The binder covers a surface made of an acidic helix, whose glutamates and aspartates border a strip of leucines and isoleucines, and a neighbouring stretch of loops and short helical turns. This surface belongs to a DUF465 domain-containing protein.

Target sequence: MTTVRTLAAVGDPMQGPTAADLDATEREMPVILAERDLLDAEIAVLDRAPTEVDEQRLRRARRRLLAARRDLANRTTEAVPEVGA

Starting minibinder, 63 residues: SQIARLLRKAANILAKSGSPQAEEWLEYYYRMLMELAKDRPEARRELEEAYEEGRRRIEEARQ

At the start, the binder's first helix lays L6 and I13 along the hydrophobic strip, while K9 and K16 form salt bridges with target E42 and E35, respectively. Binder S17 and S19, where that helix runs into a loop, hydrogen-bond to the target backbone. The second helix sets W25 and Y28 against the target loop around G16, and Y29, M32 and L33 against target I43.

All structures and binding effects described here come from computation rather than experiment. Each trial mutates the parent, meaning the best binder so far, and residues belong to the binder unless identified as the target's.

Trial 1 introduces L6F/E24K, and the predicted effect is strongly negative. In the parent, L6 sits among target L39, E42, I43 and L46, whereas E24, on the second helix, has no lasting contact. The mutant cannot be placed reliably on the target. A rigid aromatic ring may fit poorly in the leucine's space, although the charge reversal could also contribute.

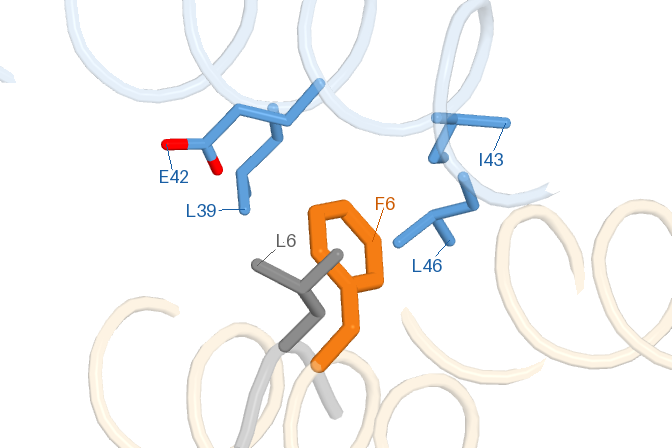
L6F beside target L39, E42, I43 and L46, with the old side chain in gray, the new one in orange and target residues in blue. Dashes in these pictures mark polar contacts in a single prediction; only those that persist from model to model count as bonds in the text.

In trial 2, I3L/I13V ranks far worse than the parent. I3 only grazes target L46, but I13 rests against target E35 and L39. Valine is one carbon shorter and may leave that packing incomplete, though the mutant has no dependable binding arrangement in which to check this.

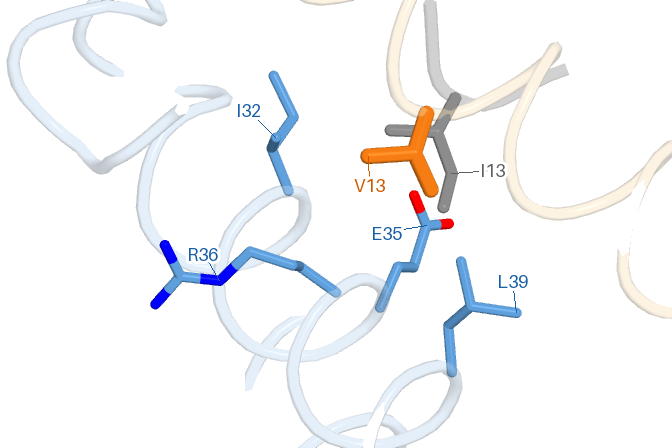
I13V with target I32, E35, R36 and L39.

Trial 3, L14E/L33A, gives a predicted loss. L14 hardly reaches target L22, and its replacement forms a salt bridge with target R36. Meanwhile, alanine at 33 gives up the contact with target I43, the binder shifts, and S17 and S19 lose their hydrogen bonds to the target backbone. The new charge pair apparently cannot offset these losses.

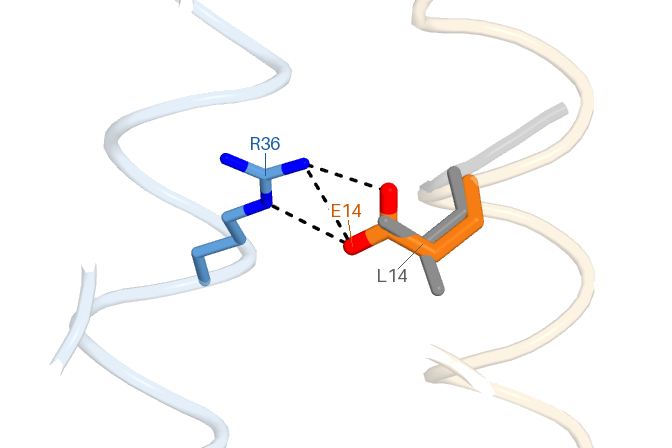
L14E and target R36, with the old binder superimposed on the new pose.

With L36K/K38R, the design in trial 4 is predicted to bind more tightly. L36, late in the second helix, lies against target L46 and D47. Lysine keeps both contacts, reaches target I43 and adds a salt bridge with target D47, while loop position 38 stays off the interface. A hydrocarbon stem with a positive tip plausibly suits this boundary between hydrophobic and acidic surface. Both mutations are carried forward.

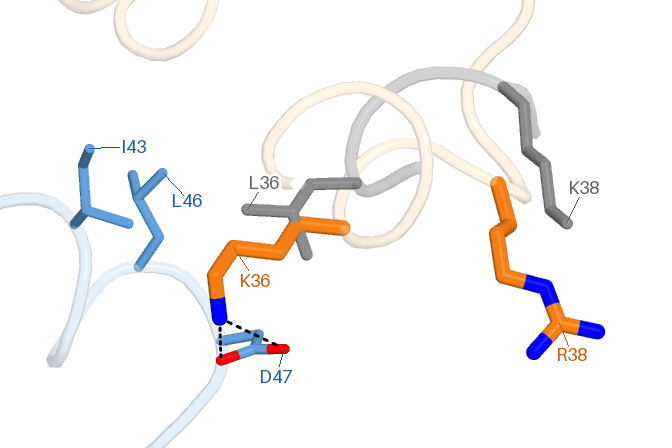
L36K/K38R with target I43, L46 and D47.

Trial 5 tests I13A/S19G and yields a large predicted loss. Alanine removes most of the side chain that meets target E35 and L39. Glycine takes away a serine that touches target L22 and hydrogen-bonds to the backbone of target D21, and it may also loosen the loop. Either change could explain why no convincing complex emerges.

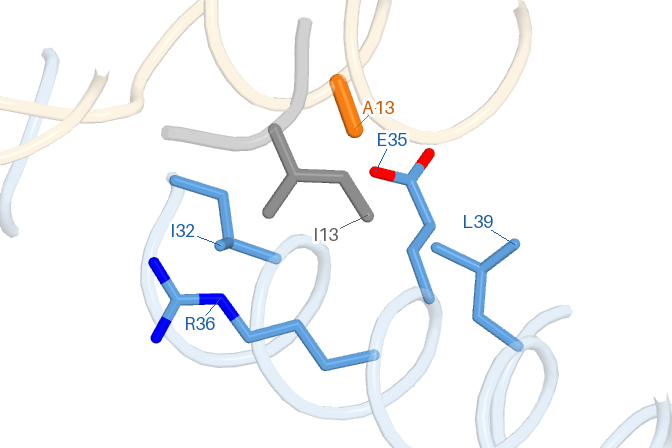
I13A with target I32, E35, R36 and L39.

For I3V/K36N in trial 6, the predicted effect is roughly neutral, and the parent is retained. Valine preserves the contact of I3 with target L46. Asparagine also touches target L46, but loses the lysine's contact with target I43 and its bridge to target D47. That salt bridge therefore seems dispensable, which cautions against crediting it alone for trial 4.

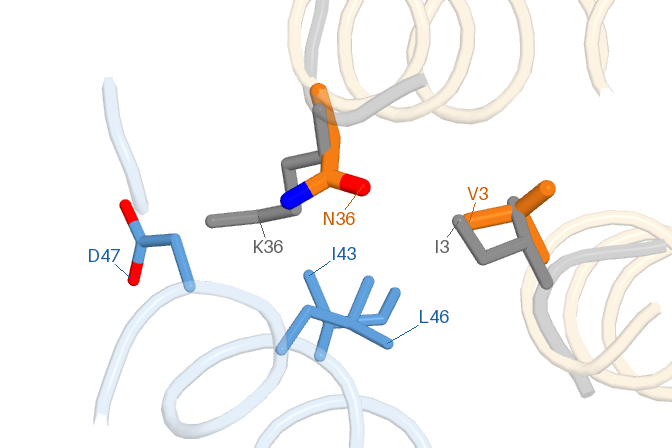
I3V/K36N with target I43, L46 and D47.

The L6I/Q21K mutant of trial 7 is predicted to bind more weakly. Isoleucine meets the same target residues as leucine, and loop position 21 remains at the fringe of target D21. Elsewhere, S17 loses a backbone hydrogen bond with target A24, and L33 parts from target I43. Branching closer to the backbone at position 6 may subtly change how the helices sit.

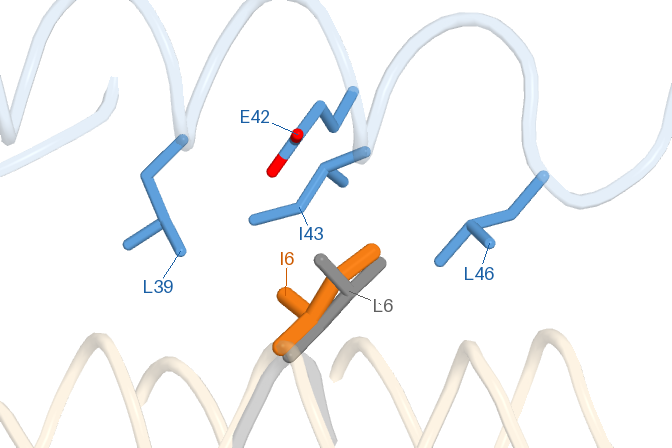
L6I among target L39, E42, I43 and L46.

In trial 8, W25L/Y28I ranks about level with the parent and is not kept. W25 lies against target G16, P17 and D21, and Y28 against target Q15 and G16, but neither smaller replacement holds a steady contact. The binder moves, losing hydrogen bonds at S17 and S19 while I13 gains contact with target R36. The contacts do not explain why so much change costs so little.

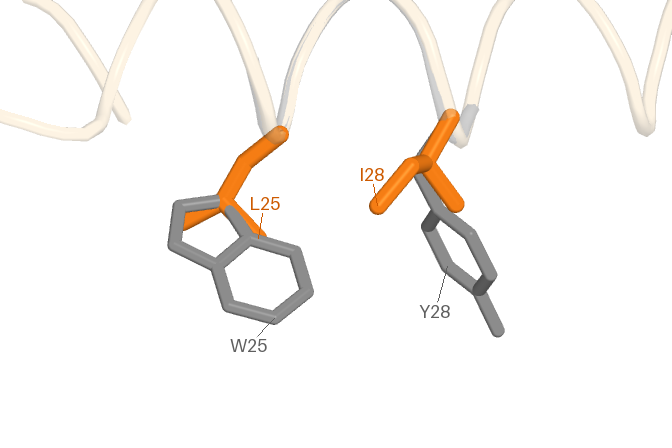
W25L/Y28I, with the old binder superimposed on the new pose.

Trial 9 makes I3A/K9M, for a predicted gain. Methionine trades the lysine's salt bridge with target E42 for packing against target E35, L38 and L39. Alanine at 3 largely withdraws from target L46, and S19 adds a backbone hydrogen bond with target L22. Covering leucines with a flexible, nonpolar side chain may be worth more than an exposed charge pair. Both mutations enter the parent.

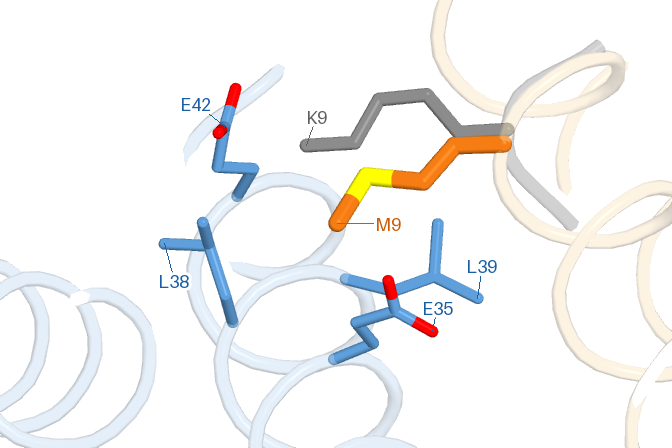
K9M with target E35, L38, L39 and E42.

The predicted effect of I13D/Y28W, in trial 10, is strongly negative. Aspartate replaces a hydrophobic contact with a negative charge close to target E35. K16 loses its salt bridge to that glutamate, and M9 loses contact with target E35 and L38. Tryptophan at 28 keeps the tyrosine's packing but lacks its hydrogen bond to the backbone of target P13. Repulsion at 13 is the likelier cause.

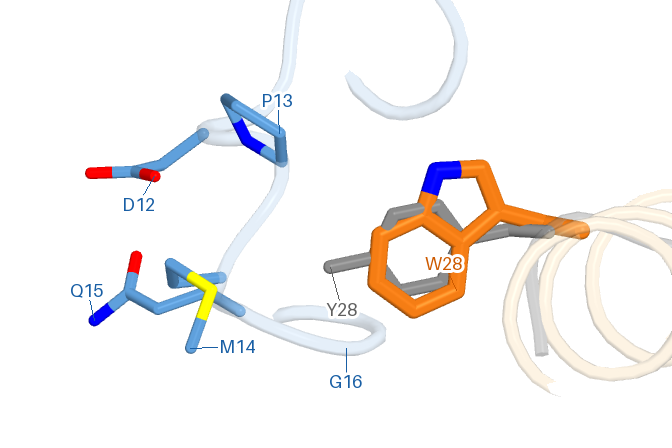
Y28W beside the target segment from D12 to G16.

Trial 11, M9K/Q21R, ranks worse than the parent. The restored lysine pairs with target E42 again and gives up the packing against target E35, L38 and L39. Since neither residue at 21 engages the target steadily, the result supports methionine as the useful change in trial 9.

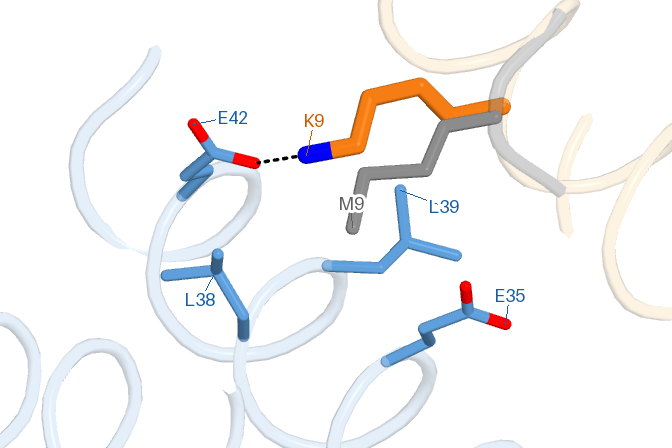
M9K with target E35, L38, L39 and E42.

In trial 12, L6F/R31K is predicted to bind much more weakly. R31 has no persistent target contact to lose, whereas L6 is still surrounded by target L39, E42, I43 and L46. As in trial 1, the mutant's position on the target is uncertain. The same result with different companion mutations points to the phenylalanine.

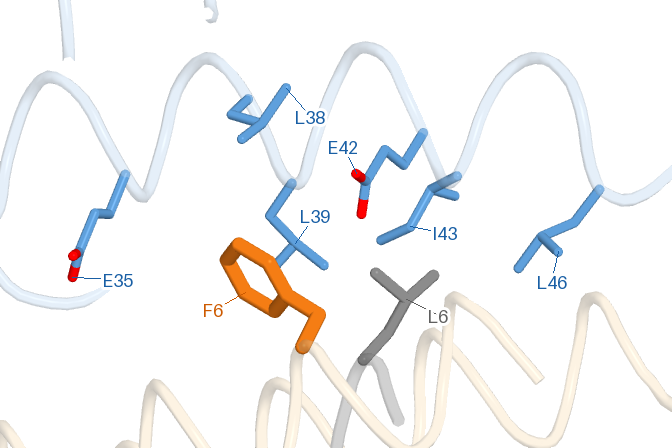
L6F with target E35, L38, L39, E42, I43 and L46.

Y29L/R31Y brings a large predicted loss in trial 13. Y29 spans both parts of the site, touching target P17 in the loop and target L39 and I43 in the helix while hydrogen-bonding to target D40. Leucine has neither the reach nor the hydroxyl, which may explain why no well-defined complex is obtained. A contribution from position 31, previously off the interface, cannot be excluded.

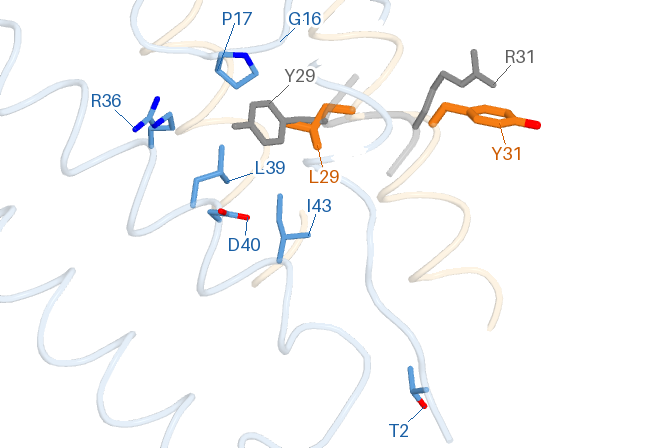
Y29L/R31Y with nearby target residues, including P17, L39, D40 and I43.

Trial 14 combines W25L/K36L and ranks far worse. Leucine at 25 keeps contact with target P17 and D21 but loses target G16, and leucine at 36 retains only target L46. S19 also loses its backbone bond with target L22, and Y28 exchanges target G16 for target L7. Because W25L and K36N are each tolerated in other combinations, the cost may come from a nonpolar residue near target D47, or from weakening both ends of the helix together.

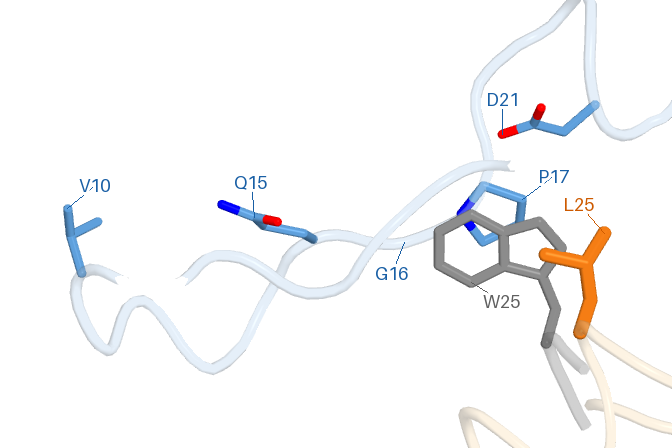
W25L with target V10, Q15, G16, P17 and D21.

For M9Y/S17A in trial 15, the predicted effect is sharply negative. Tyrosine still meets target E35 and L39 and hydrogen-bonds to the backbone of the former, but it loses target L38. Alanine cannot make the serine's side-chain hydrogen bond to target L22, although its backbone bonds to target D23 as well as A24. S19 also loses its bond to target L22. The new hydrogen bonds seem poor substitutes, but the two mutations cannot be separated.

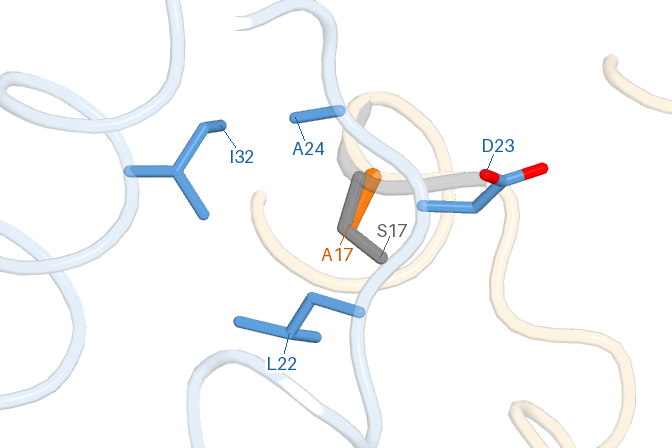
S17A with target L22, D23, A24 and I32.

Trial 16 introduces W25E/E27D, with weaker predicted binding. Glutamate leaves the tryptophan's site on target G16, P17 and D21 and pairs with target R36, while position 27 remains out of contact. The binder shifts, and M9, K16 and S17 each lose an interaction. As in trial 3, a bridge to this arginine accompanies a displacement that probably outweighs it.

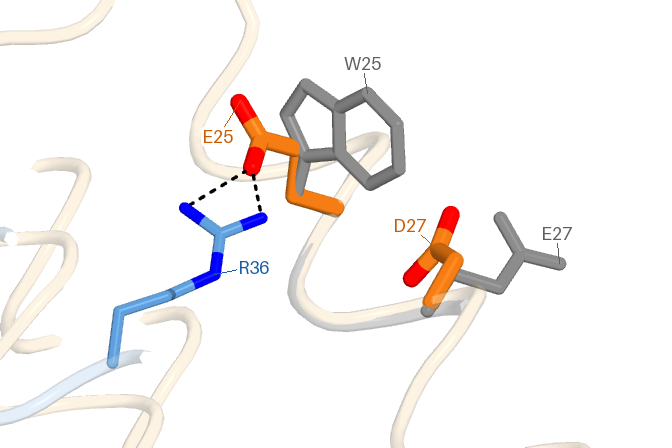
W25E/E27D and target R36, with the old binder superimposed on the new pose.

In trial 17, Y29M/R31K produces a large predicted loss. Methionine is hydrophobic, but it cannot supply the tyrosine's flat ring against target P17, L39 and I43 or its hydroxyl for target D40, and the mutant finds no trustworthy placement. R31K is a conservative change off the interface, so this result and trial 13 together implicate the loss of Y29.

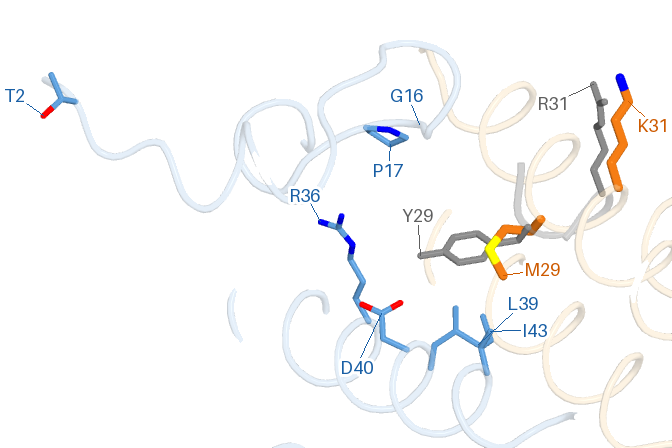
Y29M/R31K with nearby target residues, including P17, L39, D40 and I43.

L14F/Y28M, in trial 18, is predicted to bind far more weakly. Position 14 goes from skimming target L22 to resting on target P17, while Y29 loses its contact with that proline and S19 detaches from target L22. Methionine at 28 only brushes target M14 and G16, without the tyrosine's packing or hydrogen bond. Since Y28 is replaced at little cost in trial 8, crowding by F14 may be an important part of the loss.

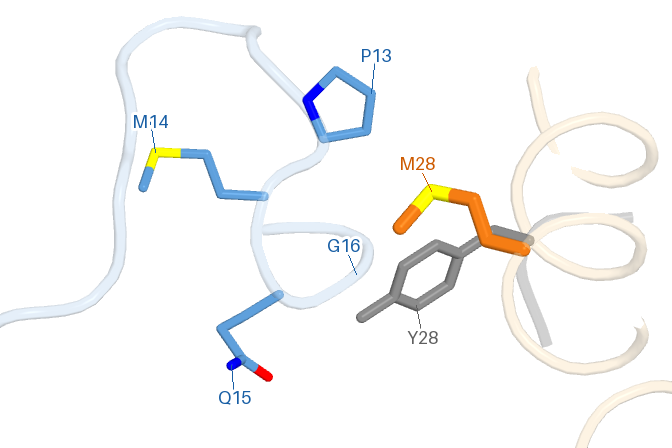
Y28M beside target P13, M14, Q15 and G16.

Trial 19 tests A10F/S19H, which ranks far worse than the parent. A10 scarcely contacts target L39, whereas phenylalanine presses against target R36 and L39. Histidine abandons the serine's hydrogen bonds to target D21 and L22 and lies against target M29. In the shifted complex, S17 and W25 gain contacts, but L6 loses target I43 and M9 loses target E35 and L38. Added bulk at these small positions appears to push the binder off its seat.

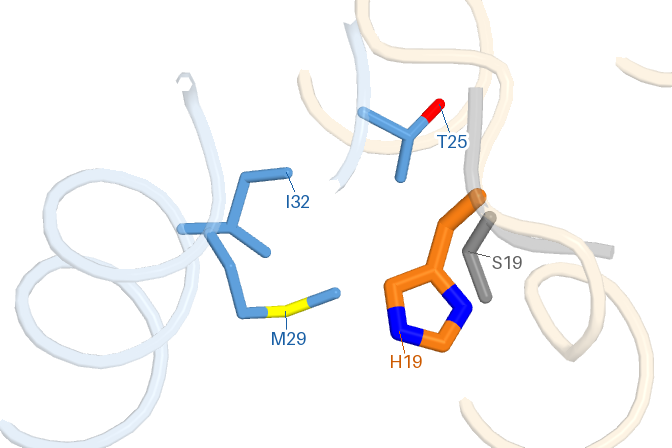
S19H with target T25, M29 and I32, the old binder superimposed on the new pose.

The best design overall comes from trial 9 and carries I3A/K9M/L36K/K38R. It ranks far better than the starting binder, and its interface is predicted with confidence.

Final sequence: SQAARLLRMAANILAKSGSPQAEEWLEYYYRMLMEKARDRPEARRELEEAYEEGRRRIEEARQ

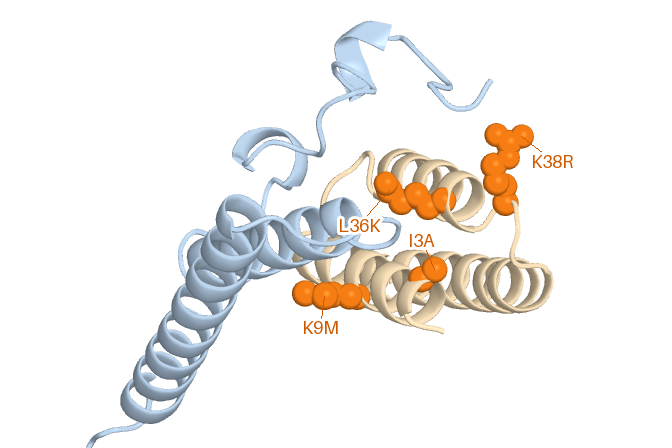
The whole final complex, with the target in pale blue, the binder in pale orange and the side chains changed from the start as orange spheres.

Against this target, the predictions favor a closely fitted aliphatic face on the first helix: leucine at 6, methionine at 9 and isoleucine at 13, all converging on target L39. On the second helix they favor tyrosine at 29, which links the target's loop and helix and hydrogen-bonds to target D40. Serines at 17 and 19 suit the target backbone from D21 to A24. Positive side chains line the acidic rim, with R5, K16 and K36 pairing with target E42, E35 and D47, respectively, although polar asparagine also serves at 36. Aromatic residues at 25 and 28 cover the target loop, but the case for them is less firm, since one double replacement is tolerated.

The predictions disfavor designs with phenylalanine or isoleucine at 6, a smaller or acidic residue at 13, leucine or methionine at 29, or extra bulk at 10, 14 and 19, with the caveat that every mutation is tested as part of a pair. They also disfavor salt bridges gained at the expense of packing, whether from lysine at 9 or from glutamates that reach target R36.